Target, ribonuclease P protein component from Cytophagaceae: MDQRLRKTERLKSKKVIDQLFARNGKDILALFSYPLKVNALAGASTALPQVMVSVSKRNFKRAVDRNLLKRRLREAYRLHKEILLTNDQWPASIAIVYVAKDILPFADIEKKMKFMLKQLGKASNSASASITREE

Starting nanobody (VHH), numbered sequentially along the chain: QVQLQESGGGLVQPGGSLRLSCAASGFTLSDYGSYWVRQAPEKGLEWVSTISQSGTWTLYKESVKGRFTVSRDNAKNTLYLQMNSLKPEDAAQYYCATFWLDKQYRFETYRGQGTQVTVSS

Structure prediction before any mutation:
């Protein structure tokens, strides 16, 4: 699997970003595992996912700290995106947000990135819809 | 007043089934992604399942996949967890929770008081 993170894999569309964070918007799959929060547009895709990473200015006032964390997030994603891409389908648009107040070691971020990517790759158009109908 | 209320817990034999409900009041459940977590005695909170806002996408902890089914009925403002083939290790206090991450990366979350599931062996 190519581990490069190409510019076409970076989510930059304002329209799509707005959808990822809108209430009452498109169907959003929201995941949390400290220190990561993830919003993804639900739905199958055949294209490479577009991913944004973010770090809150509220938690980190210094740009150098935010840029460090963004680089760690991108590196962890780049190294492990194959976990997501070896499945039959995946979300087309993903926002990954670092929500801890401390700068955690790369290994901790990497562990939770791998967990998140496993969950996103296993997301399925679901049997829960059929259970809703039975009730 | 914002509230989540879990119900449907109880005592069940191994192999049995329970259906948990989580009714939301004071807010619109479909504005949020929702999930189930559980806590056994002397253990931390353990994620169980997640469901998208419309209910069309789901995720499960590996140990419950195939046995548990999460669903939602947005018209009733209610989240469900169908638990089949229950095992002693599934015994825990079960909580439904919601969260939303806004455009300013602020986190809003709600969690209920929980409902107890006991699996006797």
């Amino acid at each position: 699997m190519d581990q490069r993170l190409r510019k076409t894999e970076r989510l930059k569309s304002k329209k799509v970003i707005d959808q990822l964070f809108a209430r009452n918007g498109k169907d959003i799959l929201a995941l949390f595992s400290y220190p990561l929060k993830v919003n993804a547009l639900a739905g199958a895709s055949t294209a490479l996912p577009q991913v944004m990473v973010s770090v809150s200015k509220r938690n980190f006032k210094r740009a150098v700290d935010r840029n460090l964390l963004k680089r760690r997030l991108r590196e962890a994603y780049r190294l492990h995106k194959e976990i997501l891409l070896t499945n039959d389908q995946w979300p087309a648009s993903i926002a990954i947000v670092y929500v801890a107040k401390d700068i955690l070691p790369f290994a901790d971020i990497e562990k939770k990135m791998k967990f998140m990517l496993k969950q996103l790759g296993k997301a399925s158009n679901s049997a829960s819809a059929s259970i809703t109908r039975e009730e | 007043q914002v509230q989540l209320q879990e119900s449907g817990g109880g005592l069940v034999q191994p192999g049995g089934s329970l259906r948990l409900s989580c009714a939301a009041s004071g807010f619109t459940l479909s504005d949020y992604g929702s999930y189930w977590v559980r806590q056994a005695p002397e253990k931390g909170l353990e994620w169980v399942s997640t469901i998208s806002q419309s209910g069309t996408w789901t995720l499960y902890k590996e140990s419950v996949k195939g046995r548990f089914t999460v669903s939602r009925d947005n018209a009733k403002n209610t989240l469900y967890l169908q638990m089949n083939s229950l095992k002693p290790e599934d015994a825990a206090q079960y909580y439904c929770a919601t969260f939303w991450l806004d455009k300013q990366y602020r986190f809003e979350t709600y969690r209920g008081q929980g409902t107890q599931v006991t699996v006797s062996s």

All structures and binding effects described here are computed rather than measured, and may be mistaken.

## Step 1: W100Y

Binding is evaluated for W100Y in CDR3, which is predicted to weaken it relative to the starting design, the first template. Binder W100 lies against target F21 and R23 and hydrogen-bonds to the F21 backbone. The tyrosine variant has no reliable bound pose, so the loss cannot be traced to a particular contact. W100 is retained.

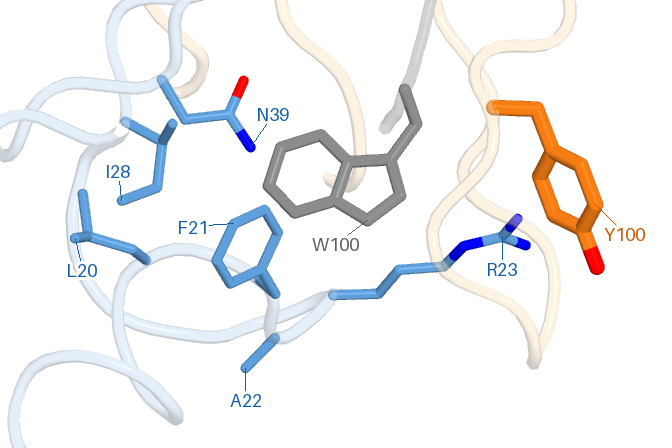
W100Y laid onto the template's pose, with the old side chain in gray, the new one in orange and target residues, including F21, A22 and R23, in blue. The close-ups each come from a single predicted structure, whose polar contacts are dashed; some don't hold up in repeat predictions, and the text doesn't count them.

## Step 2: S52M

For S52M in CDR2, the predicted outcome is a large loss of affinity. Binder S52 hydrogen-bonds to target D27 and touches L29, whereas the variant cannot be placed with confidence. Methionine lacks the hydroxyl and may be too long for the available space. The template is unchanged.

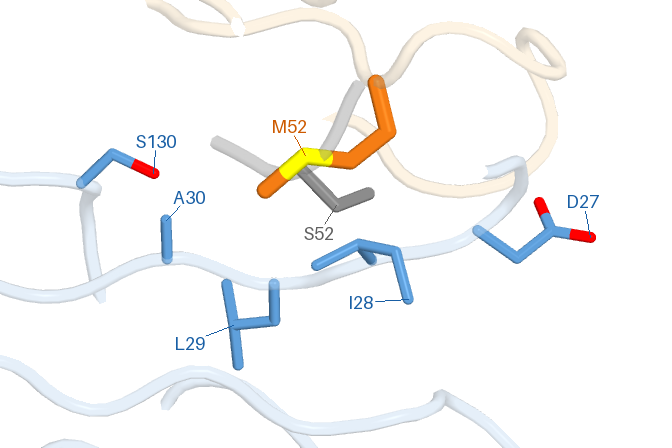
S52M with target D27, I28, L29 and A30.

## Step 3: T109D

With T109D in CDR3, predicted binding improves over the template. Binder T109 has no persistent contact with the target, but D109 forms a salt bridge with target K37. Placing a carboxylate within reach of this lysine probably accounts for the gain. T109D is carried forward.

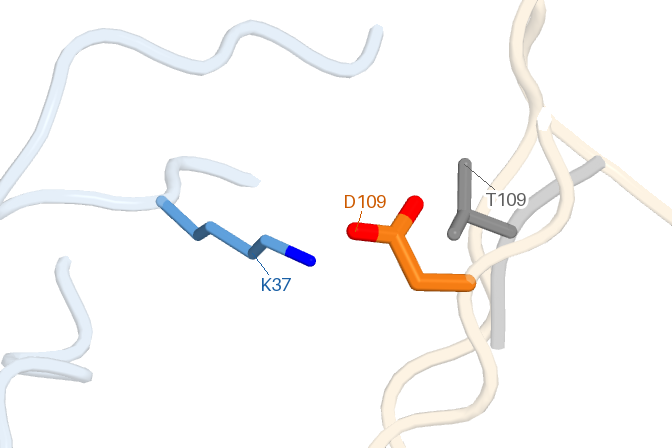
T109D beside target K37.

## Step 4: Q53V

Evaluation of Q53V in CDR2 indicates that it neither helps nor hurts predicted binding. Valine gives up the glutamine's side-chain hydrogen bond to the backbone of target I28, while keeping the packing against I28 and the main-chain bonds to D27 and I28. Binder Y35 also gains contact with target F32. The amide appears dispensable, but the substitution is not adopted.

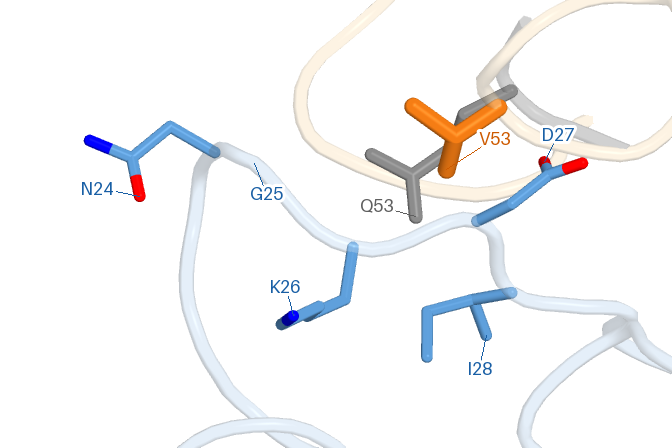
Q53V alongside target residues N24 to I28.

## Step 5: W57L

The substitution is W57L, in CDR2, and the predicted outcome is a loss of affinity. Binder W57 spans two target segments, A42 to A44 and A123 to N125, while leucine reaches only L29. Backbone bonds from binder Q53 to target I28 and from binder T56 to target S126 also disappear. The broad indole may help seat the whole loop, and it stays in the template.

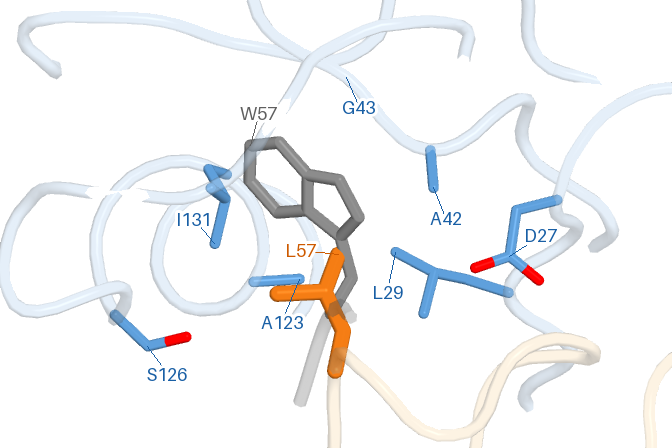
W57L among target L29, A42, G43, A123 and S126.

## Step 6: L59D

With L59D in CDR2, modelled binding deteriorates sharply versus the template. Binder L59 rests against target L29, L31, Q119 and A123, and no dependable pose emerges for the aspartate variant. Burying a charge in this largely nonpolar patch would probably be costly. L59 is kept.

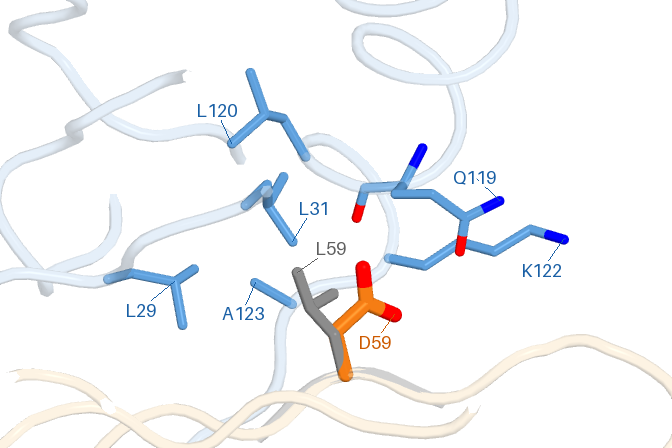
L59D laid onto the template's pose, with target L29, L31, Q119 and A123.

## Step 7: F107E

Binding is evaluated for F107E in CDR3, which is predicted to leave it about the same. Binder F107 contacts target K37 and V99; glutamate still touches V99 and forms a salt bridge with K37. Elsewhere, binder Y35 meets target F32, but binder T50 and T56 lose their contacts with target L31 and D27, respectively. These changes may offset one another, and the template keeps F107.

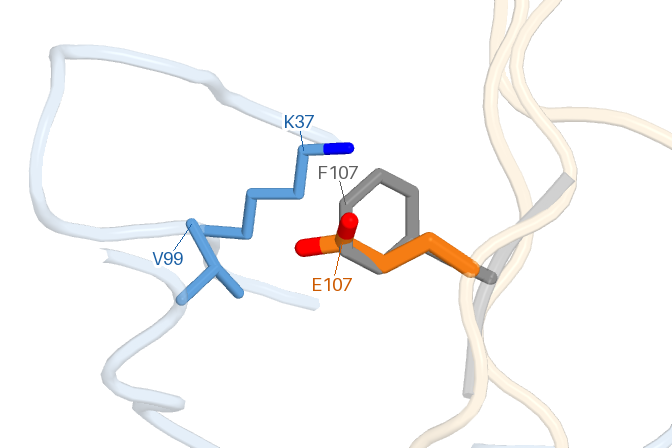
F107E with target K37 and V99.

## Step 8: Q53V+T56R+L59Y

For Q53V+T56R+L59Y, all in CDR2, the predicted outcome is a large drop in affinity. In the template, binder Q53 bonds to target D27 and I28, binder T56 bonds to target D27 and S126, and binder L59 occupies the patch around target L31. The variant has no trustworthy pose for comparison. Q53V alone is neutral on this template, which points toward T56R, L59Y or the combination without separating them. None is carried forward.

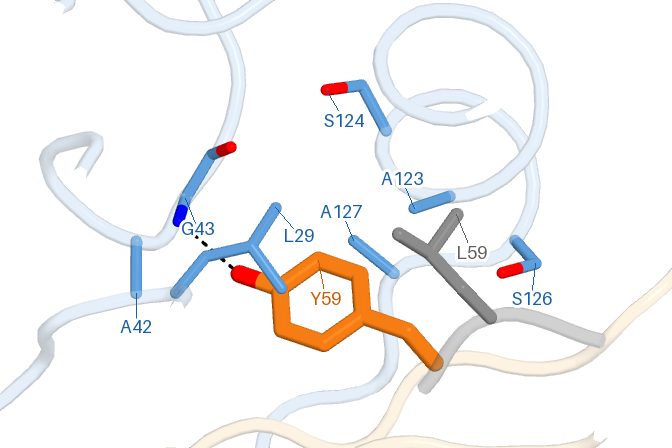
L59Y in the triple variant, with target L29, A123, S124 and S126.

## Step 9: L59F

With L59F, computed binding falls far below that of the template. The leucine's contacts with target L29, L31, Q119 and A123 give way to an uncertain pose. Since both aspartate and phenylalanine fare badly, the site seems to need the size and shape of leucine as well as its nonpolar character. L59 remains.

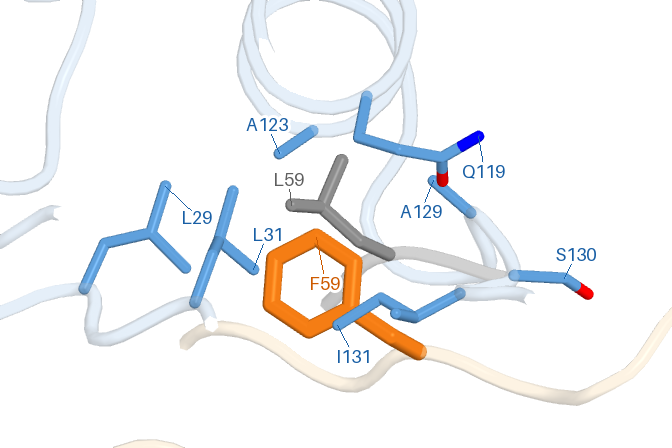
L59F near target L29, L31, Q119 and A123.

## Step 10: W100Y

W100Y is evaluated on the template carrying T109D, where it neither helps nor hurts predicted binding. Tyrosine preserves the packing against target R23 but lacks the tryptophan's hydrogen bond to the F21 backbone. That bond thus appears dispensable in this background, although the contacts do not explain the difference from step 1. The template keeps W100.

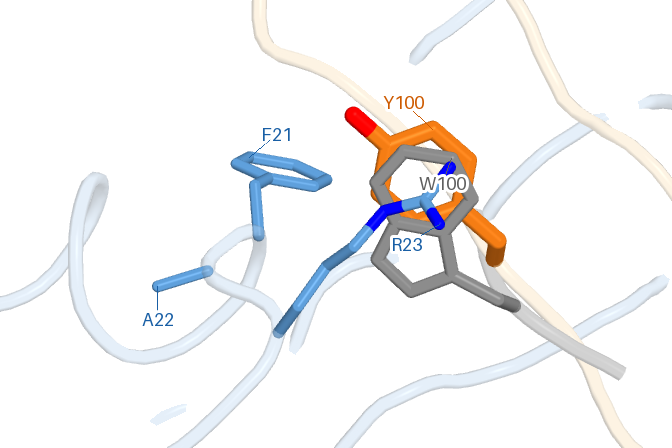
W100Y with target F21, A22 and R23.

## Step 11: R106N

For R106N in CDR3, the predicted outcome is a gain of affinity. Binder R106 has no lasting target contact, whereas N106 lies against target R58, which also forms a salt bridge with binder E108. Removing a positive charge plausibly lets the loop approach this basic stretch of the target. Binder Y35 gains contact with target F32, while binder T50, S52 and Q53 give up some of their interactions. R106N joins T109D in the template.

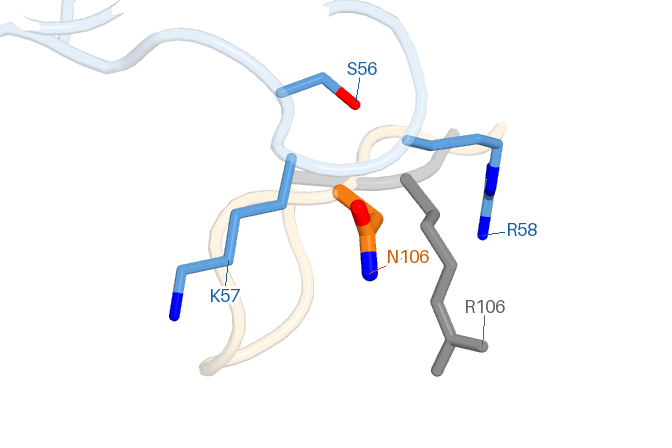
R106N beside target S56, K57 and R58.

## Step 12: N106D

With N106D, predicted binding holds steady versus the template. Aspartate keeps the asparagine's packing against target R58 and adds a salt bridge to it, along with hydrogen bonds to target S56 and the R58 backbone. Binder E108, however, loses its own bridge to R58, so one acid may simply replace another. The similar results for asparagine and aspartate suggest that removing arginine matters more than adding negative charge. N106 is retained.

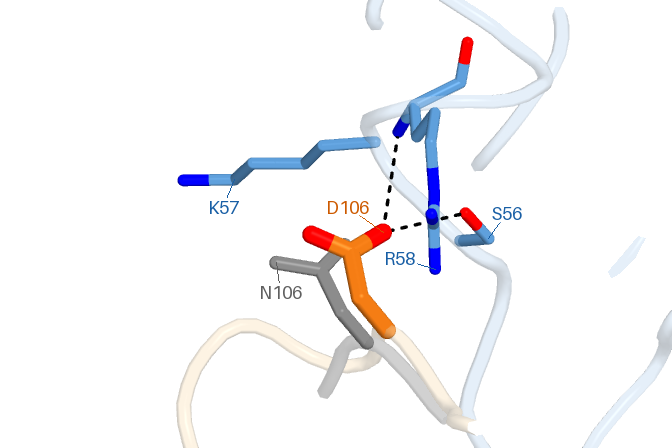
N106D beside target S56, K57 and R58.

## Step 13: F99L

Binding is evaluated for F99L in CDR3, which is expected to hurt it. Binder F99 touches target A30, K37 and N39, and the smaller leucine no longer reaches N39. Some CDR2 contacts return, but binder Y35 separates from target A30 and F32, and binder W47 from target F115. The aromatic ring probably covers these target strands more fully, and F99 is kept.

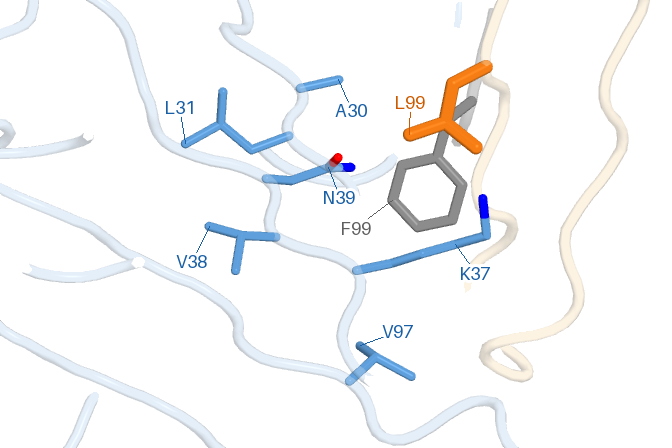
F99L with target A30, L31, K37 and N39.

## Step 14: Q53V+Y105G+F107Y

For Q53V+Y105G+F107Y, spanning CDR2 and CDR3, the predicted outcome is higher affinity. Binder position 53 shifts from target D27 and I28 to N24, G25 and K26. Binder V53 and S54 both form backbone bonds with target K26, while hydrogen bonds from binder S52 and the S54 backbone to target D27 are lost.

In CDR3, the packing of binder Y105 against target M52 and S54 is replaced by a hydrogen bond from the glycine backbone to target S54. Binder Y107 touches target K37 and V99, as phenylalanine does. Binder F99 also gains contact with target L31, and binder W100 regains its bond to the target F21 backbone. No single substitution can be credited, and all three enter the template.

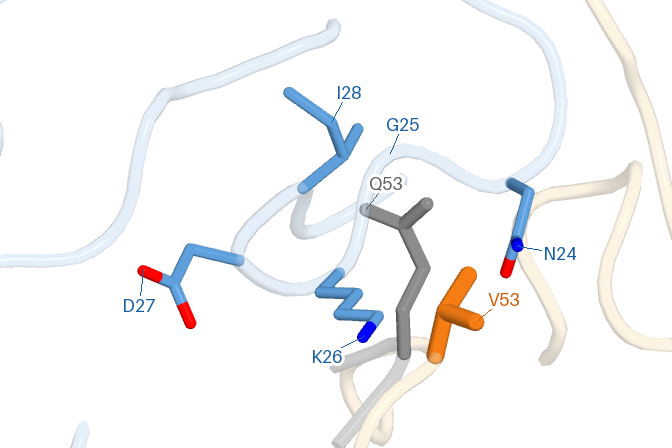
Q53V in the triple variant, alongside target residues N24 to I28.

## Step 15: W100Y

With W100Y on this updated template, predicted binding deteriorates. Tyrosine again keeps contact with target R23 and loses the bond to the F21 backbone. Here the salt bridge from binder E108 to target R23 is lost too, and new hydrogen bonds from binder D31, G55 and Y107 apparently do not compensate. The cost of tyrosine seems to depend on the surrounding sequence. W100 stays.

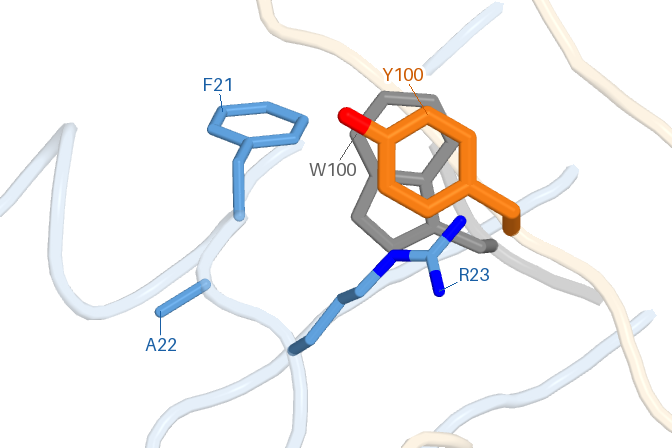
W100Y next to target F21, A22 and R23.

## Step 16: I51L

Evaluation of I51L in CDR2 shows no clear change in predicted binding. Binder I51 only grazes target I28 and L29, and leucine makes no sustained contact. Binder Y32 and S52 exchange some interactions around target R23, D27 and L29 without evident benefit. The position appears peripheral to the interface, and the template is unchanged.

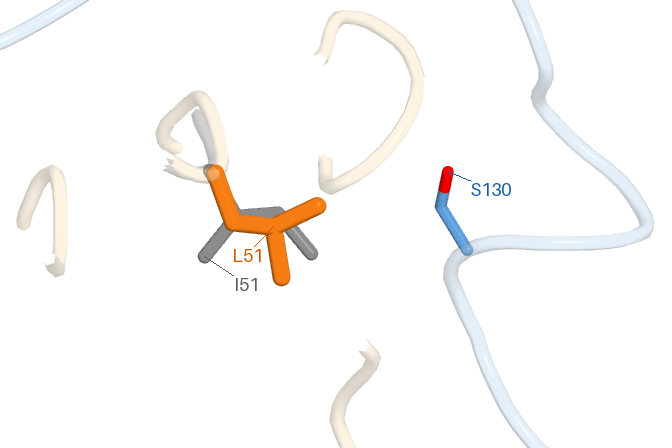
I51L with target S130.

## Final design and target preferences

The best design is the template from step 14, which carries Q53V+Y105G+R106N+F107Y+T109D. It is predicted to bind far better than the starting nanobody, and its interface is modelled with confidence.

Final sequence: QVQLQESGGGLVQPGGSLRLSCAASGFTLSDYGSYWVRQAPEKGLEWVSTISVSGTWTLYKESVKGRFTVSRDNAKNTLYLQMNSLKPEDAAQYYCATFWLDKQGNYEDYRGQGTQVTVSS

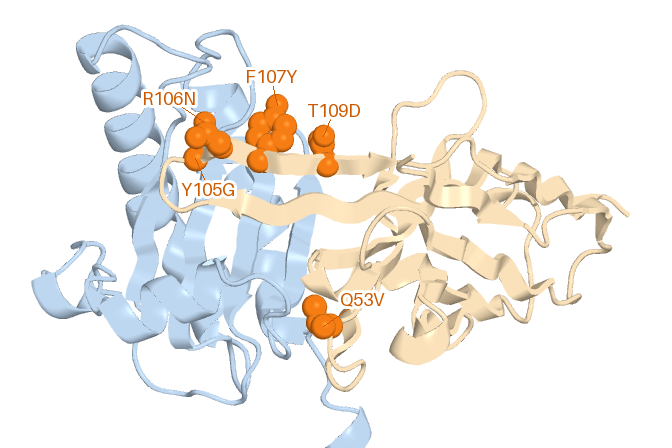
The whole final complex, with the target in pale blue, the binder in pale orange and side chains that differ from the start as orange spheres.

The predictions favor a closely fitted nonpolar center. Binder L59 and framework W47 cover target L31 and Q119, binder W57 spans the target loops around A42 and A123, and binder F99 lies across target A30, L31 and K37. Among the residues compared, leucine is preferred at 59 and large aromatics at 57 and 99. Tryptophan is the safer choice at binder position 100, beside target F21 and R23, since tyrosine at best matches it.

Around this center, the predictions favor polar or acidic side chains facing the target's basic residues: aspartate at binder position 109 for target K37, and asparagine or aspartate at 106 for target R58. Binder E108 pairs with target R23 in the model, though it is not varied. Main-chain hydrogen bonds tie CDR2 to target K26, S124 and S126, and CDR3 to target S54. Binder V53, G105 and Y107 are supported only as a set.

The changes to avoid in the binder, on these predictions, are methionine in place of the small S52, aspartate or phenylalanine at 59, leucine at 57 or 99, arginine at 106, and the combination Q53V+T56R+L59Y. A new salt bridge does not by itself raise computed affinity, as F107E and N106D show, so each is best judged together with the contacts lost elsewhere.